Target, the purine-binding chemotaxis protein CheW from Deferribacter: MIKELLNKKLKREVIVVKKDEKSFIQFKVGGISLLLDMSNVFVVLEYKQIVELPGAPSHILGIIYYQGEVIPIVDLKGIFNEATTFRTENTRFVIIKYNNELIGIFADEVLGIKNINKALLKQTDEDFFSATVKLSDEINKVIDIEKFYNKLKVS

Starting minibinder, 71 residues: GRPPTEEERVLEEFIRVYEREHGRLFARIEELEASGGDEEELARVKAEKSSVIDLLLRLQRRLREARRRRQ

In silico complex, binder last:
Amino acid sequence: MIKELLNKKLKREVIVVKKDEKSFIQFKVGGISLLLDMSNVFVVLEYKQIVELPGAPSHILGIIYYQGEVIPIVDLKGIFNEATTFRTENTRFVIIKYNNELIGIFADEVLGIKNINKALLKQTDEDFFSATVKLSDEINKVIDIEKFYNKLKVS
Amino acid sequence: GRPPTEEERVLEEFIRVYEREHGRLFARIEELEASGGDEEELARVKAEKSSVIDLLLRLQRRLREARRRRQ
């Protein structure tokens, strides 16, 4: 009964991306709205208890386990000069895959998937970003995955 | 906390099912990209992956709401 009712109410929307568009996951870190190319999104997870790593750099909160993988969770607020926030019920881990490595971003909120016309993307010289775009009166910054990954891979 | 309600258990089951579906779609995308596969098929699978992620986000929201009602 409940399973059937939920199945009827949960419609799977087809996300169609036009040739002149790019698809992004939109999320917030502190007061900053971010976009990450969906091609790099492995999965979005609800909060899971983070296992802290003594001696890790300040942007690394620790690790989580997911389907047999060990995934480091990073907090970008220090890099963005934003105040640290605690987890809430809106907290998500945006797990990216790049160069066969998984990294989770501690997101204060995930707003959804946005298809954006490429012509609206304005190039930027800001560190870690490739472009900006204004959505609903708010500037969104597109993460440059290569610059981001190289900054976060501390060795 | 209190034990999960039937609604919560059903939502958790749906989330597990669609997480597996997402995993299969991700693997398919990697295959197509590695083989230089059909551009149209790659676009269709990418759209399906995005749709599954969107559904997972909505399922997660409903589960959060169900947990609030229990407390």
């Amino acid at each position: 009964m409940i399973k059937e009712l939920l199945n009827k109410k949960l419609k799977r929307e087809v996300i169609v991306v036009k040739k002149d568009e790019k698809s992004f996951i939109q999320f917030k870190v502190g007061g900053i709205s971010l976009l990450l190319d969906m091609s790099n999104v492995f999965v979005v997870l609800e909060y899971k208890q983070i296992v802290e790593l003594p001696g890790a750099p300040s942007h690394i909160l620790g690790i989580i386990y997911y389907q047999g993988e060990v995934i480091p969770i990073v907090d970008l607020k220090g890099i963005f000069n934003e105040a640290t926030t605690f987890r809430t019920e809106n907290t998500r881990f945006v797990i990216i895959k790049y160069n066969n490595e998984l990294i989770g971003i501690f997101a204060d909120e995930v707003l959804g998937i946005k298809n954006i016309n490429k012509a609206l993307l304005k190039q930027t010289d800001e560190d870690f970003f490739s472009a900006t775009v204004k959505l609903s009166d708010e500037i969104n910054k597109v993460i440059d995955i290569e610059k981001f990954y190289n900054k976060l891979k501390v060795s | 906390g209190r034990p999960p309600t039937e609604e919560e258990r059903v939502l958790e089951e749906f989330i597990r099912v669609y997480e597996r579906e997402h995993g299969r779609l991700f693997a398919r995308i990697e295959e197509l990209e590695a083989s230089g596969g059909d551009e149209e098929e790659l676009a269709r699978v990418k759209a399906e992956k995005s749709s599954v992620i969107d559904l997972l986000l909505r399922l997660q929201r409903r589960l959060r709401e169900a947990r609030r009602r229990r407390q």

The site took in CheW's N-terminal helix (Ile2 to Leu10), the following loop through Ile15, and a largely hydrophobic surface formed by Met38, Phe42, Val43, Val44, Val110 and Ile113. Around it lay the target's Glu46, Glu89, Arg92 and Lys97. The binder met this site with two helices. All structures, and all verdicts on whether binding rose, fell or held steady, came from computation rather than experiment.

When E7H+F26Y+D54E was introduced, the predicted complex was weaker than with the starting design, the first incumbent. Binder Phe26 had rested against the target's Val41, Phe42 and Lys97, where an added hydroxyl might be hard to accommodate. The candidate could not be placed reliably, however, so that remained a guess.

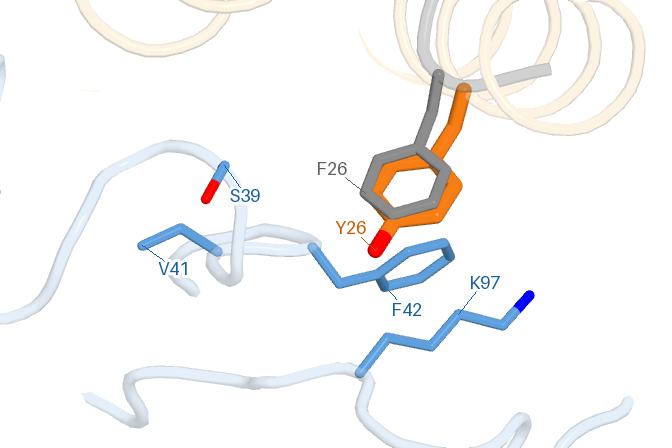
F26Y beside target Val41, Phe42 and Lys97, with the old side chain gray, the new one orange and target residues blue. Dashes in these pictures mark polar contacts in a single prediction; only those that persist from model to model count as bonds in the text.

R67E was modeled next and appeared to leave binding unaffected. The charge reversal in helix 2 removed a salt bridge to target Glu46, but binder Arg64 took over that partner, which may have compensated. The incumbent stayed.

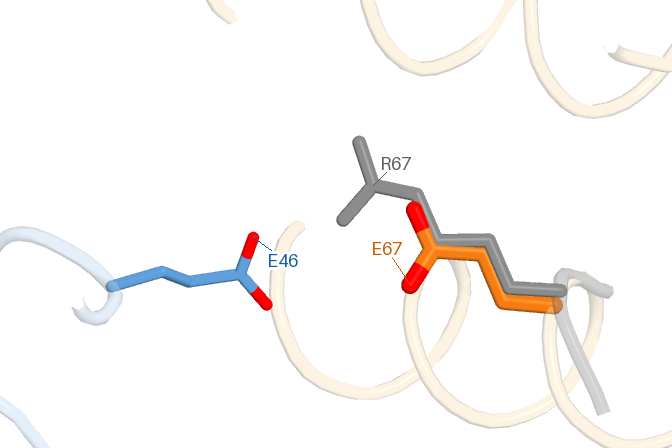
R67E and target Glu46.

The F14L candidate was predicted to perform on par with the incumbent and was not kept. Leucine in helix 1 touched the target's Lys3, Leu6 and Asn7 just as phenylalanine had, suggesting that the aromatic ring was dispensable.

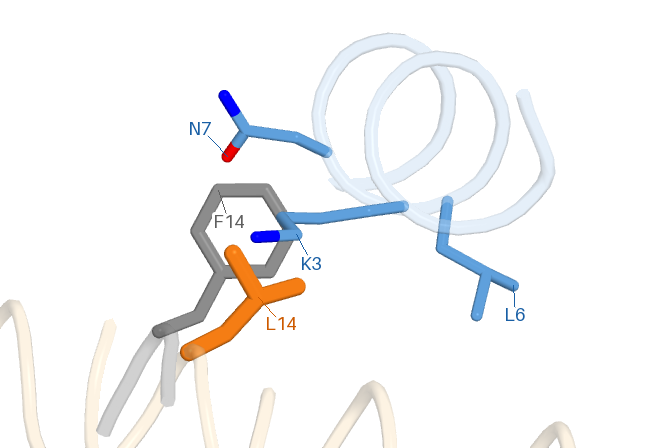
F14L with target Lys3, Leu6 and Asn7.

With V10I, the computed complex was no different, and the incumbent stood. The larger helix 1 side chain still met target Ile2 and Leu6 but no longer Lys3, so the extra carbon reached no new partner.

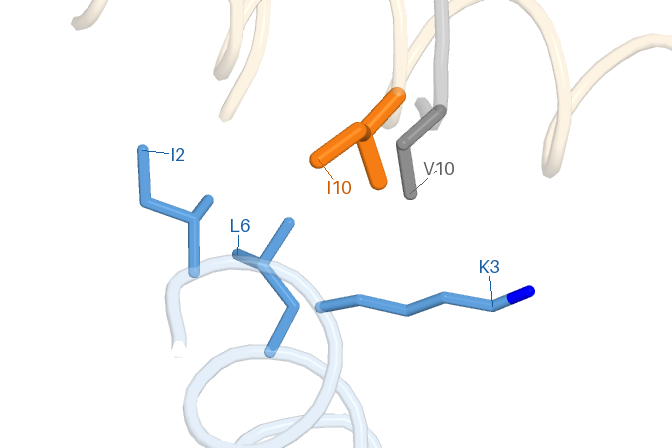
V10I with target Ile2, Lys3 and Leu6.

E7K+E21M+A47H appeared, in the model, to impair binding severely. The original residues had only grazed the target's Ile2, Arg12 and Ile15, respectively. The candidate had no dependable pose, and those faint contacts did not explain so large a loss.

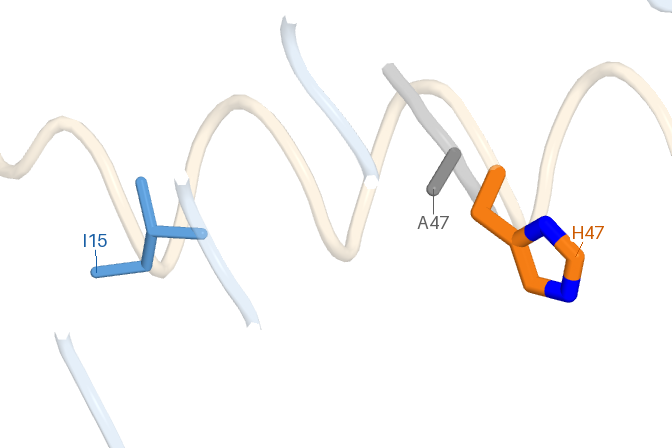
A47H and target Ile15.

The V10N+F14Y+S51P+R58G candidate was expected to bind less well than the incumbent. Binder Val10 and Phe14 had lain against CheW's N-terminal helix, while Ser51 and Arg58 had hydrogen-bonded to the backbone of the target's Glu13, Ile15 and Lys11. No clear binding mode emerged. Proline and glycine lack those side-chain donors and tend to destabilize helices, which may have contributed.

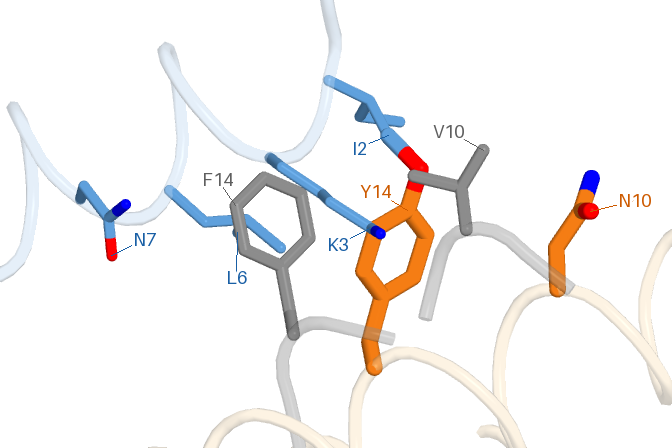
F14Y and V10N with target Ile2, Lys3, Leu6 and Asn7.

Introducing L11W+E13Q+F14L+R67N gave a weaker predicted complex, of uncertain geometry. The set gave up the binder's salt bridges to target Lys3 and Glu46 and put a bulky tryptophan where leucine had met target Leu6. F14L had been neutral alone, so suspicion fell on the other substitutions or the combination.

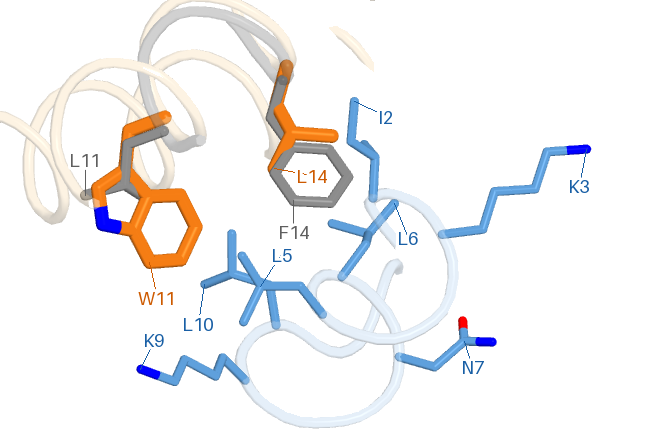
F14L and L11W beside the target's Ile2, Lys3, Leu6 and Leu10.

Modeling R67H suggested impaired binding and left the binder's placement unresolved. Histidine, short and mostly uncharged, is a poor replacement for arginine opposite target Glu46. Yet glutamate had been tolerated here, so losing that salt bridge could not by itself explain the result.

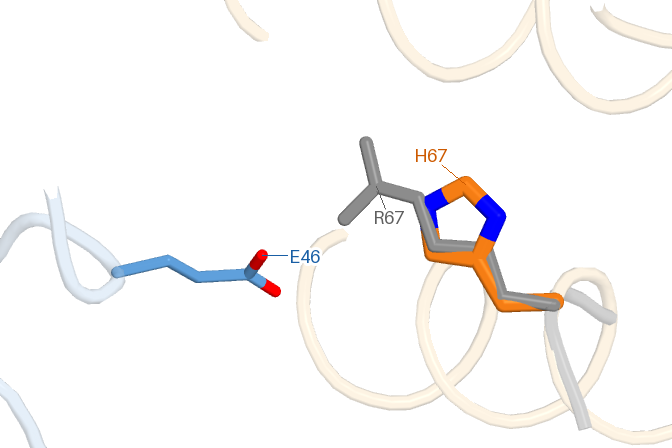
R67H and target Glu46.

The E7D+F26L+R61H+R62A candidate was computed to match the incumbent and was not adopted. Binder Leu26 kept contact with target Phe42 but not Val41 or Lys97, and the other new residues made no lasting contact. Binder Lys49 also lost its hydrogen bond to the target's Met38 backbone. The contacts did not show why these losses were tolerated.

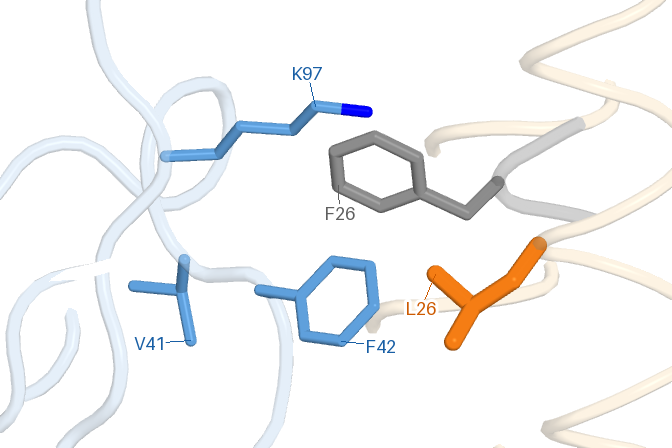
F26L with target Val41, Phe42 and Lys97.

When E19K+E30R+A47V+R64K was introduced, the predicted complex was weaker, with no trustworthy pose. Binder Glu19 had hydrogen-bonded to target Tyr66, and Glu30 had formed a salt bridge with target Lys97. Reversing those charges plausibly hurt, though neither reversal was tested alone.

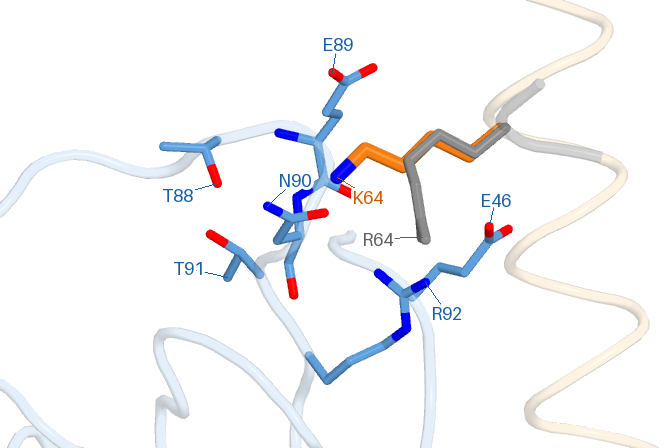
R64K, laid onto the earlier design's pose, with target Glu46, Glu89, Asn90 and Arg92.

E19R+R64K+R68K likewise appeared to impair modeled binding, and its docking was uncertain. The lysines preserved the binder's positive charge near target Glu89, whereas Arg19 replaced the acidic partner of target Tyr66. This set shared both a basic residue 19 and R64K with the previous one, so their effects could not be separated.

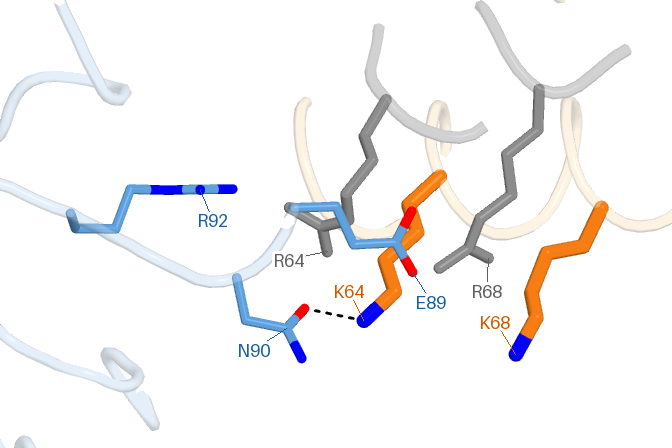
R64K and R68K with target Glu89, Asn90 and Arg92.

The L25K+E48Q+V52Y+Q60R candidate was predicted to fall short of the incumbent. Binder Glu48 had paired with target Arg12, and Gln60 had hydrogen-bonded to the target's Val44 backbone and Arg92. Arginine at 60 would bring like charges together, a possible cause that could not be checked without a credible pose.

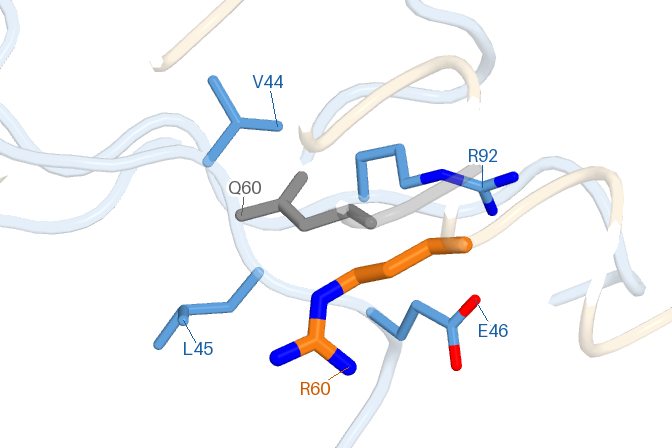
Q60R with target Val44, Glu46 and Arg92.

With E6L+S51M+L57Y+R62F, the computed complex was weaker and its arrangement unclear. Binder Leu57 had sat against target Val44 and Val110, where tyrosine may have been too large. Methionine also could not reproduce the hydrogen bonds from binder Ser51 to the target's loop.

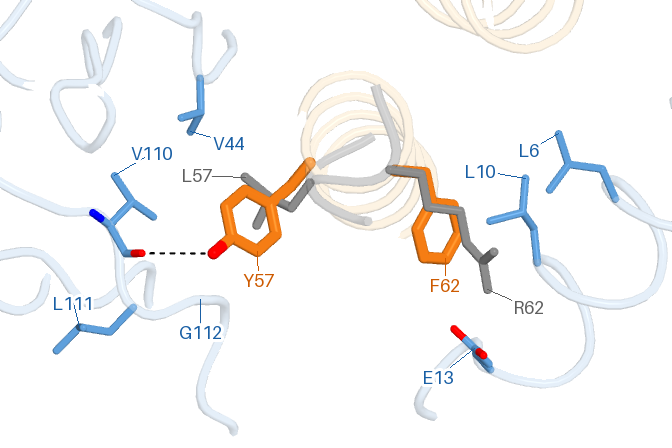
L57Y and R62F with target Leu10, Val44 and Val110.

V10E+F14Y+S50W+L57Q was modeled and appeared to impair binding greatly, yielding no convincing pose. It made binder Val10 and Leu57 polar, although both had faced hydrophobic target residues, and swapped the small Ser50 beside target Ile15 for tryptophan. Poor burial or crowding could have been responsible.

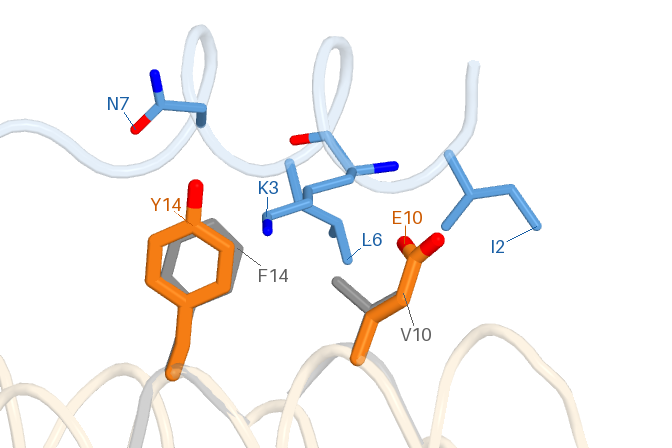
F14Y and V10E, laid onto the earlier design's pose, with target Ile2, Lys3, Leu6 and Asn7.

The I53M candidate was predicted to perform far better than the incumbent and replaced it. Isoleucine in helix 2 had contacted the target's Met38 and Ile113. Methionine kept both and also reached Val44, so its longer, flexible side chain probably filled this hydrophobic surface more completely. Binder Leu57 gained contact with target Ile113 and Ser50 hydrogen-bonded to target Ser23, although helix 1 gave up some packing against target Phe42, Val43 and Tyr66.

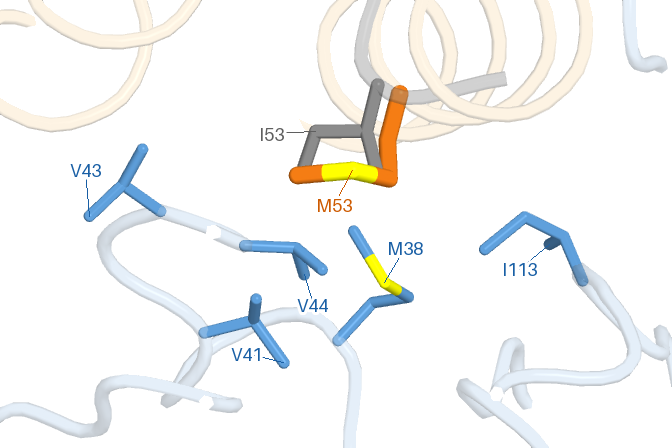
I53M with target Met38, Val44 and Ile113.

When F14L+F26H+S50I+D54E was added to the new incumbent, the predicted complex was much weaker, and the set was dropped. Binder Leu14 lost target Leu6, and His26 lost Asn40 and Val41. Binder Ile50 traded the hydrogen bond to target Ser23 for contact with Met38, while Glu54 added contact with Ile113. The binder's Lys49 and Ser51 also lost hydrogen bonds to the target backbone. These accumulated losses may have outweighed the new packing.

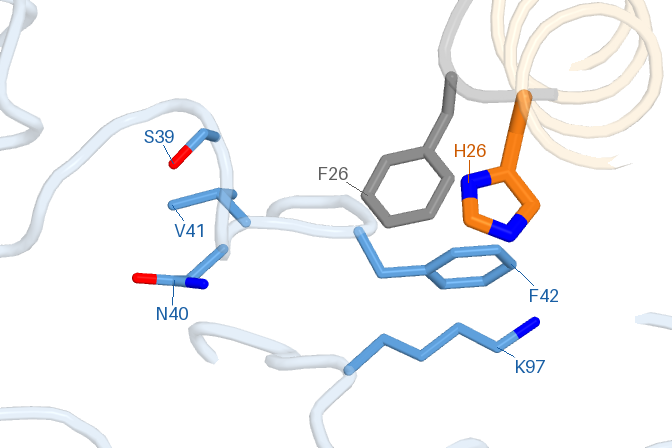
F26H with target Asn40, Val41, Phe42 and Lys97.

V17E+S51T+L59T+R64K appeared to enhance modeled binding and became the incumbent. Binder Thr51 kept serine's hydrogen bond to the target's Ile15 backbone and added contact with Leu10, as might suit a hydroxyl paired with a methyl group. Binder Glu17 reached target Ile2 and Lys3, while Thr59 gave up Leu10. Binder Lys64 retained target Glu89 and Asn90 without arginine's close approach to the like-charged Arg92. The pose also shifted, bringing binder Tyr18 and Glu21 against target Leu6 and breaking the salt bridge to target Lys3, so no single substitution could be credited.

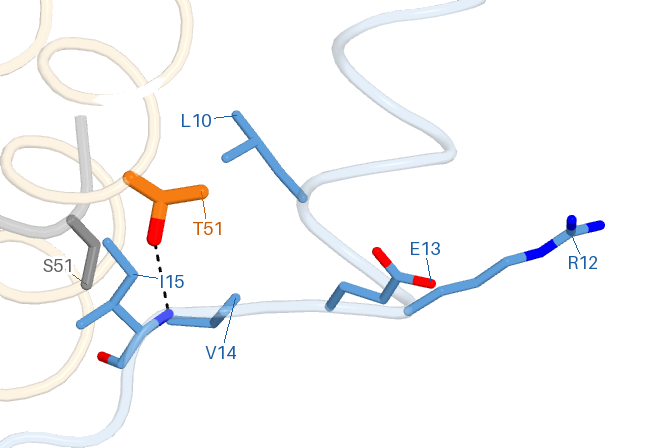
S51T with target Leu10, Glu13 and Ile15.

The G23I+S50H+L55Q candidate was predicted to outperform the incumbent and was carried forward. Glycine in helix 1 had made no stable contact, whereas isoleucine met the target's Phe42, Val43 and Tyr66, plausibly covering unused hydrophobic surface. Binder His50 settled against target Met38, and Gln55 exchanged contact with target Lys9 for a hydrogen bond to Glu13. Binder Thr51 gained a hydrogen bond to that residue's backbone, while Lys49 lost one to target Val41. The gain belonged to the set as a whole.

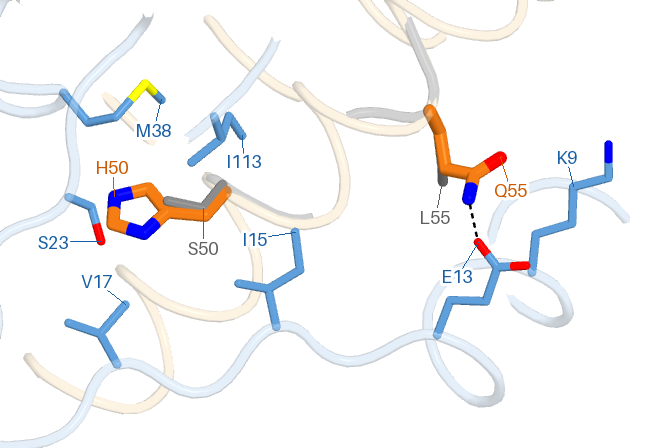
S50H and L55Q with target Lys9, Glu13, Ile15 and Met38.

The best design overall carried V17E+G23I+S50H+S51T+I53M+L55Q+L59T+R64K. It was predicted to bind far better than the start, through a confidently modeled interface.

Final sequence: GRPPTEEERVLEEFIREYEREHIRLFARIEELEASGGDEEELARVKAEKHTVMDQLLRTQRRLKEARRRRQ

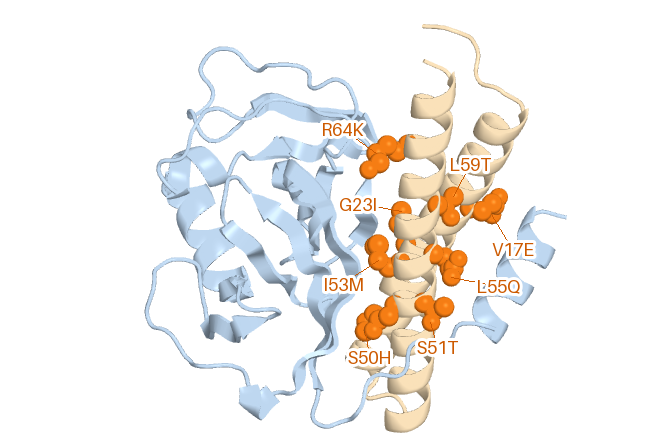
The final complex, with the target pale blue, the binder pale orange and side chains that differ from the start as orange spheres.

The predictions favored, above all, hydrophobic coverage of CheW's Met38, Val43, Val44 and Ile113 by methionine at binder position 53, the only gain isolated to one substitution. Around it, the favored design had leucine at 57 against target Val44 and Val110, isoleucine at 23 and phenylalanine at 26 against target Phe42, and Phe14 and Tyr18 along the target's N-terminal helix. Its polar anchors were a small hydroxyl residue at 51 and His22, Lys49 and Gln60, all bonding to the target backbone, along with Gln55 to target Glu13 and acidic residues at 19 and 30 facing target Tyr66 and Lys97.

The predictions disfavored sets that reversed those acidic charges, removed the hydroxyl at 51, put arginine at 60, or placed tyrosine or glutamine at 57, although each of these changes came with others. Histidine at 67 was disfavored on its own, and conservative hydrophobic swaps at 10 and 14 offered no predicted gain.